# Side-chain edits in a minibinder against an Hsp90 ATPase activator homologue domain

A helical glutamate, approached by several binder side chains at once, marks this site on the Activator of Hsp90 ATPase homologue 1/2-like C-terminal domain-containing protein. The binder is an 87-residue miniprotein. Nothing here has been tested at the bench: all structures and changes in binding come from computation.

Target sequence: MQEGLVVRRETHVSAPPAAVFALLTDPEKILRWMGTEADVEPKPEGLYLVNVTGARFARGSFREVVPVHRLAYSFGWDDSDVVPPGSSLVEIDLIEQPDGTLVRLTHSGLPNAEQCAGHAEGWAHYLDRLSEVAAGRDPGPDPWHGRTG

Starting binder: MSSVSYGGVTLSLRQPDFARDTAVIEARRPDGSVRAVAVRDPADEEGIRRALIPLKASFESEEDYRAAREAAREAFRRDYLEARRAQ

The glutamate is target E28. Beside its helix runs an acidic target strand carrying E37, D39 and E41, whose edge pairs with the binder's fourth strand. Each candidate is made from, and compared with, the best design so far.

## The paired strands and their surroundings

The first candidate is R20Y/V34F/A38Q. Binder loop residue R20 forms a salt bridge with target D138 and rests on G140. On the fourth strand, V34 lies against target P27, and A38 shares a backbone hydrogen bond with target T36. Predicted affinity turns out far lower. No reliable complex emerges, and the edits cannot be judged separately.

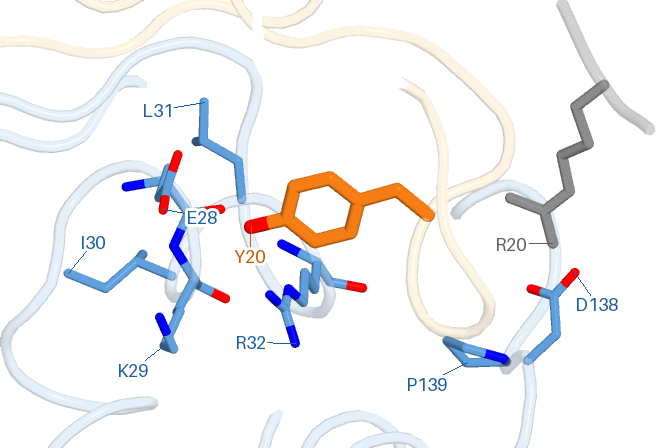
R20Y overlaid on the earlier complex near target E28, R32 and D138, with the old side chain gray, the new one orange and target residues blue. The close-ups each come from a single predicted structure, whose polar contacts are dashed; the text follows the consensus of the predictions, so the two can differ.

R20E/E26F/A36I alters the same arginine, along with third-strand E26, which sits near the like charges of target D26 and E28, and A36, which touches target P27 and pairs with the backbone of target A38. Engagement will likely be severely impaired. The binder has no dependable placement; an acid facing D138 and added bulk at the strand pairing are both possible causes.

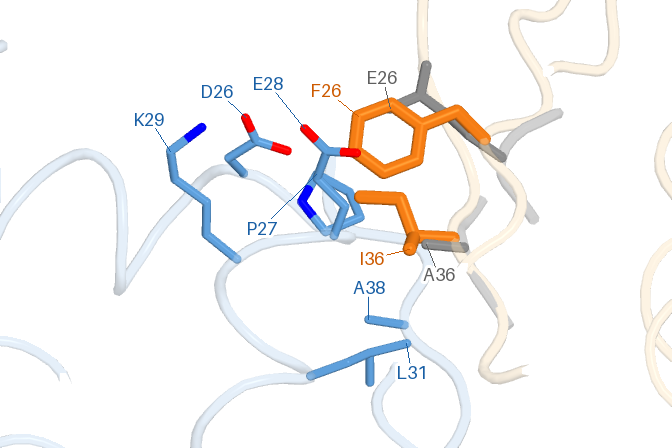
A36I/E26F overlaid on the earlier complex near target D26, P27, E28 and A38.

S2A changes a first-strand serine that makes no lasting contact with the target. It is predicted to leave a much poorer binder, with no well-defined complex. The contacts do not explain this, which suggests that the starting prediction is easily disturbed.

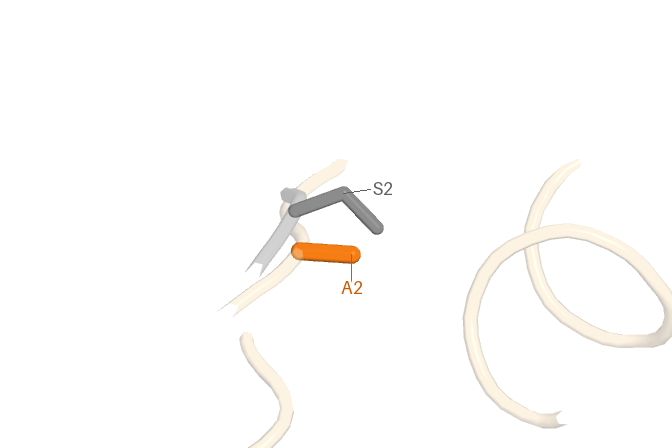
S2A overlaid on the earlier complex, with no target residue close enough to draw.

A38I enlarges the binder alanine that lies against target T36. In this variant the modelled bond with the target is stronger. Isoleucine keeps the backbone hydrogen bond and the packing on T36 and also reaches target L31, although binder Q15 loses a hydrogen bond to target R32. The branched side chain probably covers nonpolar surface that alanine leaves open. A38I is carried forward.

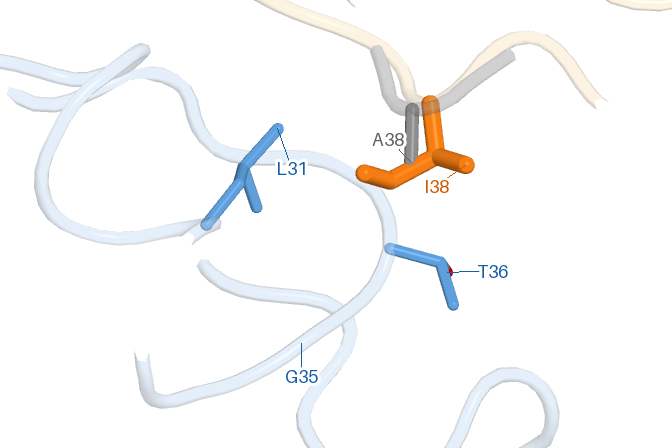
A38I with target L31, G35 and T36.

R40F replaces a fourth-strand arginine that only grazes target T36 and H145. With it, the binder is expected to grip about as well as before. The ring settles against both residues, but this peripheral packing apparently adds little, and the edit is not kept.

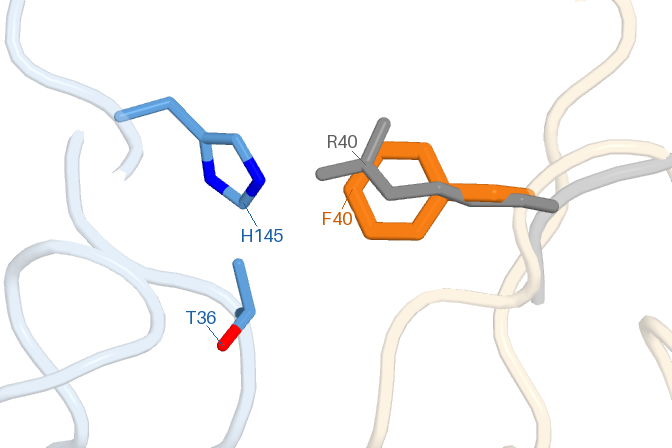
R40F with target T36 and H145.

A36L enlarges the binder alanine that now touches target P27 and E28 while pairing with target A38. Computed affinity falls sharply, and no credible complex forms. There is probably too little room for leucine where the strands meet beside the helix.

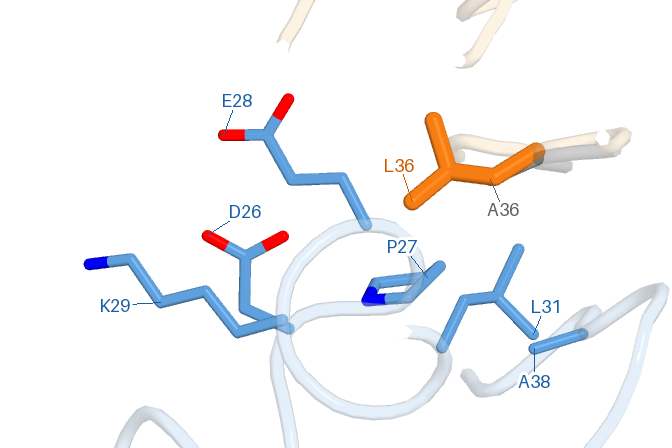
A36L overlaid on the earlier complex near target P27, E28, L31 and A38.

R14K/A36Y/R40M changes that alanine again, together with the lightly touching R40 and second-strand R14, which lies against target E28 and forms a salt bridge with it. Engagement will likely be greatly weakened. The binding arrangement is left uncertain. Tyrosine fits the idea of crowding at position 36, but the other edits may contribute.

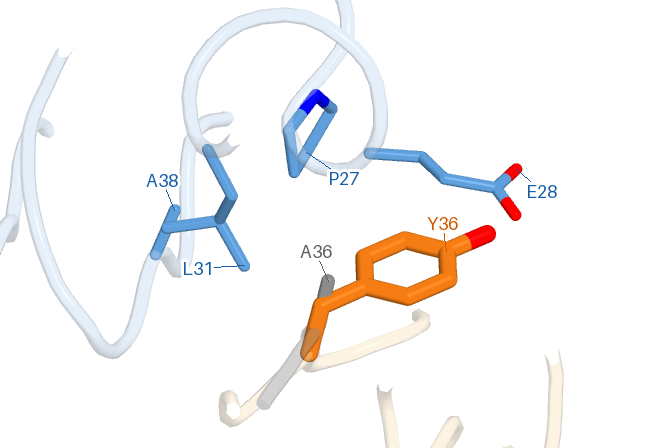
A36Y with target P27, E28, L31 and A38.

## The helix face and the flanking charges

V24A shortens a third-strand valine that rests against target E28. Against the best design so far, it is predicted to give a far poorer binder, with no settled position on the target. Valine may supply close packing against the glutamate's carbon chain, and it also favors strand structure more than alanine does.

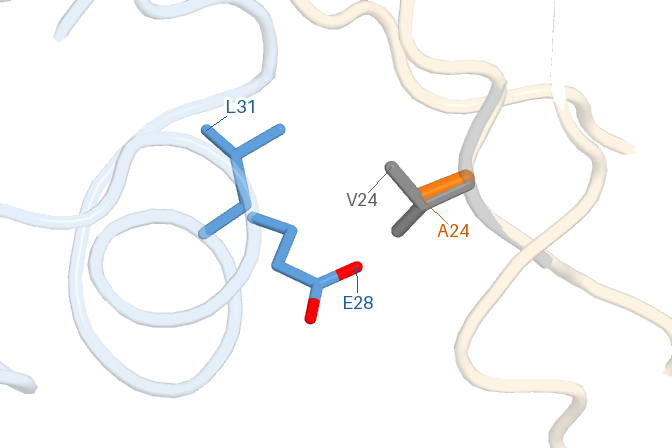
V24A overlaid on the earlier complex near target E28 and L31.

Q15R/V24M/R35H combines another change to that valine with edits at Q15 and R35. Binder loop residue Q15 hydrogen-bonds to the backbone of target E28 and lies against E28 and R32, while fourth-strand R35 forms salt bridges with target E37 and D39. The modelled bond is much weaker. No trustworthy complex remains to show which edit matters most.

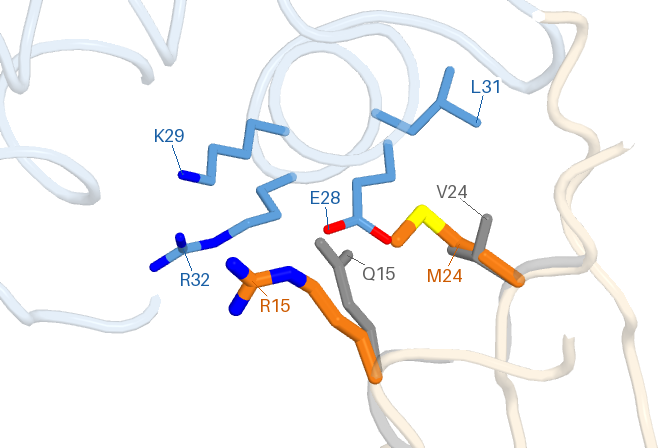
Q15R/V24M overlaid on the earlier complex near target E28, L31 and R32.

Q15E swaps the amide that hydrogen-bonds to the target helix for an acid of similar shape. The binder is expected to grip far less well. The former contacts disappear, and the new carboxylate sits near target E28. Charge repulsion is a likely cause, as is the loss of the amide's hydrogen-bond donor.

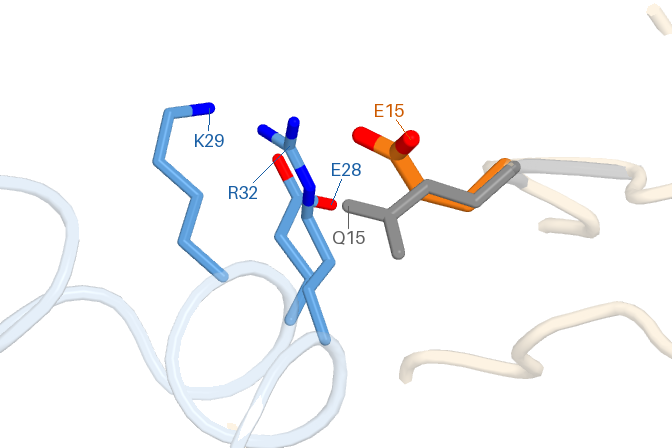
Q15E with target E28, K29 and R32.

Q15M/E26L/R35S replaces the same glutamine, the binder acid near target D26 and E28, and the arginine bridging target E37 and D39. Predicted affinity turns out much lower, and the complex is poorly defined. Any relief of repulsion at position 26 may be outweighed by the polar contacts given up.

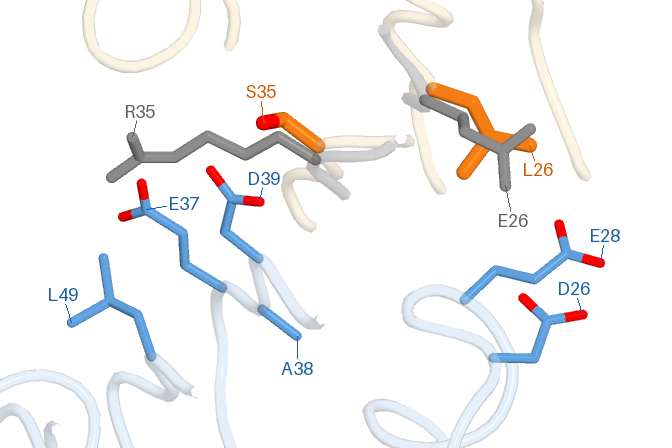
R35S/E26L overlaid on the earlier complex near target D26, E28, E37 and D39.

R20F puts an aromatic ring in place of the binder's salt bridge to target D138. Engagement will likely be impaired. F20 lies against D138, and binder F18 gains contacts with target V133, R137 and D138, but Q15 loses its hold on target E28 and R32. The loop appears to trade the helix for a less useful surface.

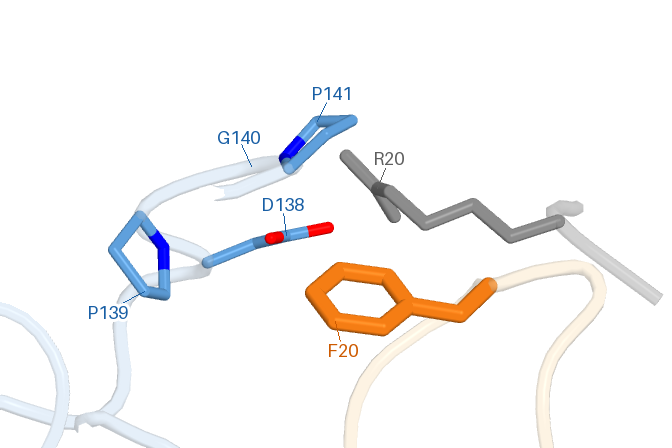
R20F with target D138, P139, G140 and P141.

R20H gives the arginine's place beside target D138 and G140 to a smaller, polar ring. It is predicted to leave binding essentially unchanged and is not adopted. Histidine rests on target P141 instead. The salt bridge therefore seems dispensable, and the phenylalanine result more likely reflects the disturbance at binder Q15.

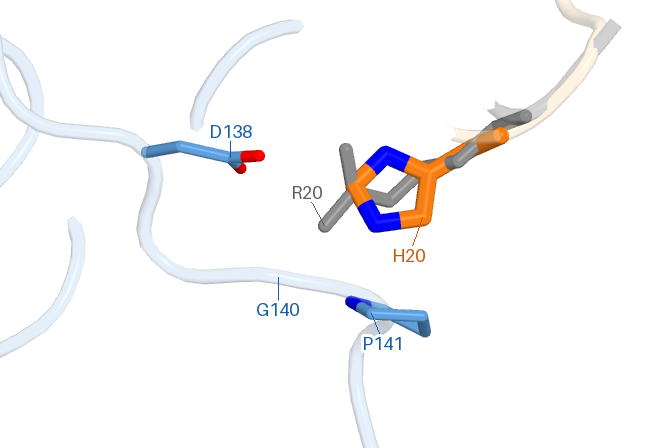
R20H with target D138, G140 and P141.

## The fourth strand and its neighbors

R20K/S33A/A36P edits the partner of target D138, a binder serine that brushes target E41, and the alanine paired with target A38. The computed bond is far weaker, with no convincing placement. Proline lacks the backbone NH used in strand pairing, making it a plausible culprit, though it is not tested alone.

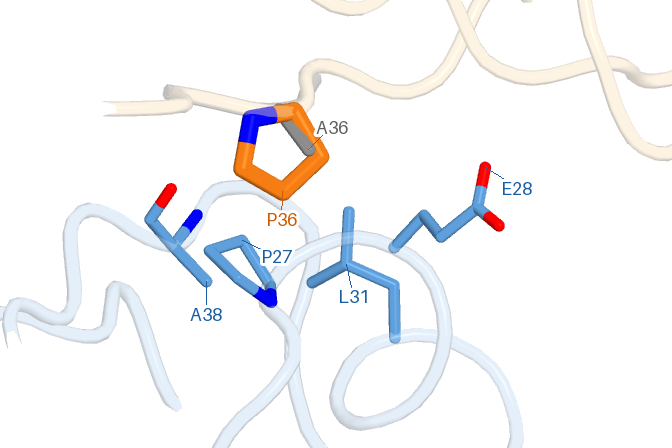
A36P overlaid on the earlier complex near target P27, E28, L31 and A38.

Q15R/V34L/V37T changes the glutamine on the target helix and the binder valines that touch target P27 and E37, respectively. This binder is expected to grip much less well. L34 still meets P27, and T37 hydrogen-bonds to the backbone of target T36. R15 forms a salt bridge with target E28 but also approaches the positive R32, while binder R14 loses E28 altogether. The new arginine may simply displace an existing one, although the valine edits could share responsibility.

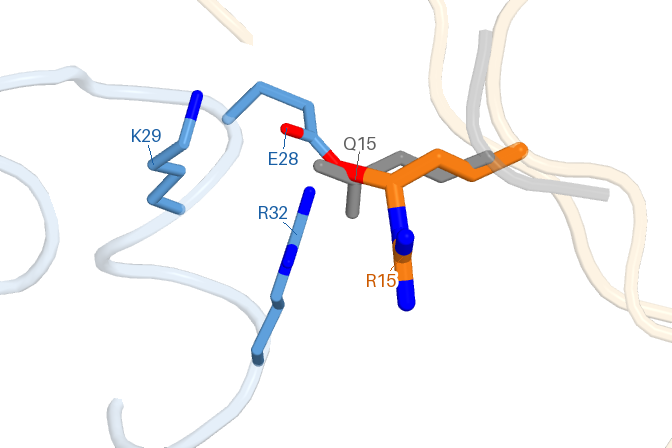
Q15R with target E28, K29 and R32.

R35N replaces the binder arginine that spans target E37 and D39. Modelled affinity drops steeply, and no reliable complex is found. A short, neutral amide cannot form those salt bridges, so the long cation probably helps anchor the paired strands. The earlier histidine and serine combinations agree with this reading.

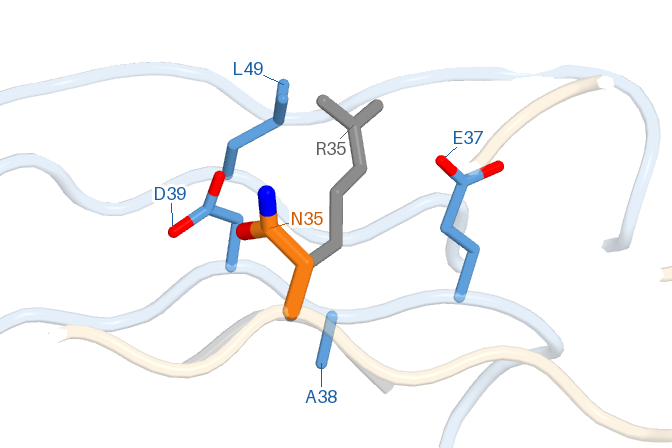
R35N overlaid on the earlier complex near target E37, A38, D39 and L49.

V34T exchanges a methyl group for a hydroxyl on the binder valine beside target P27. Engagement will likely be enhanced. Threonine only skims target D26, P27, A38, D39 and V40. Nearby, binder R29, already paired with target D39, gains a salt bridge to E41, and binder D31 no longer sits close to that acid. The benefit may come from this rearrangement more than from threonine's own contacts. V34T is retained.

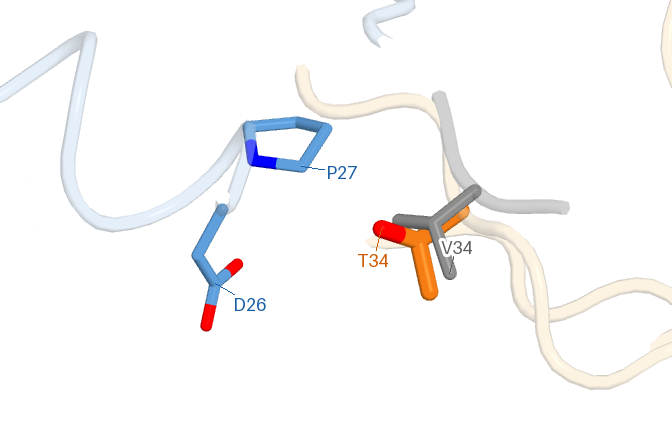
V34T with target D26 and P27.

E26R/R40E/D79S reverses the charge of the binder acid facing target D26 and E28. It also replaces R40, now hydrogen-bonded to target H145, and second-helix D79, which has no lasting target contact. The set is predicted to give a better binder and is kept. R26 forms a salt bridge with target E28, E40 makes only glancing contact with H145, and S79 stays out of the interface. Turning repulsion into attraction is an appealing explanation, but no candidate isolates E26R.

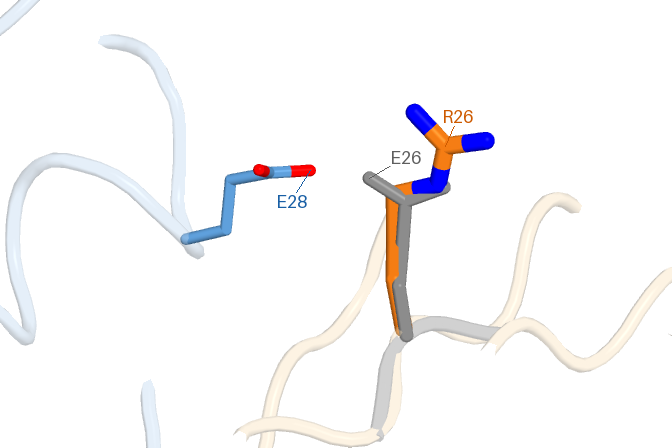
E26R with target E28.

## What the target wants from a binder

The best design overall carries E26R/V34T/A38I/R40E/D79S. It is predicted to bind far better than the starting design, through a confidently modelled interface.

Final binder: MSSVSYGGVTLSLRQPDFARDTAVIRARRPDGSTRAVIVEDPADEEGIRRALIPLKASFESEEDYRAAREAAREAFRRSYLEARRAQ

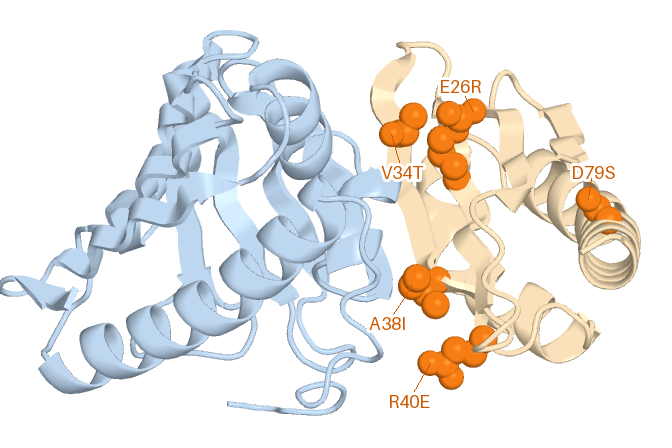
The whole final complex, with the target pale blue, the binder pale orange and the side chains that differ from the start as orange spheres.

The predictions favor a binder strand that pairs with the target backbone at T36 and A38, flanked by positive charges that meet the target's acids. Along that strand they favor a small alanine at binder position 36, a branched hydrophobe at 38 to reach target L31, and threonine over valine at 34. Binder R35 spans target E37 and D39, and R29 spans D39 and E41.

Around target E28, the favored arrangement has valine at binder position 24, neutral glutamine at 15, and arginines at 14 and 26, though neither arginine is tested alone. The margins look more permissive: histidine can stand in at binder position 20, and phenylalanine at 40.

The predictions argue against bulk or proline at binder position 36, an acid at 15, shrinking V24, removing the charge of R35, and new contacts that come at the expense of those on the target helix.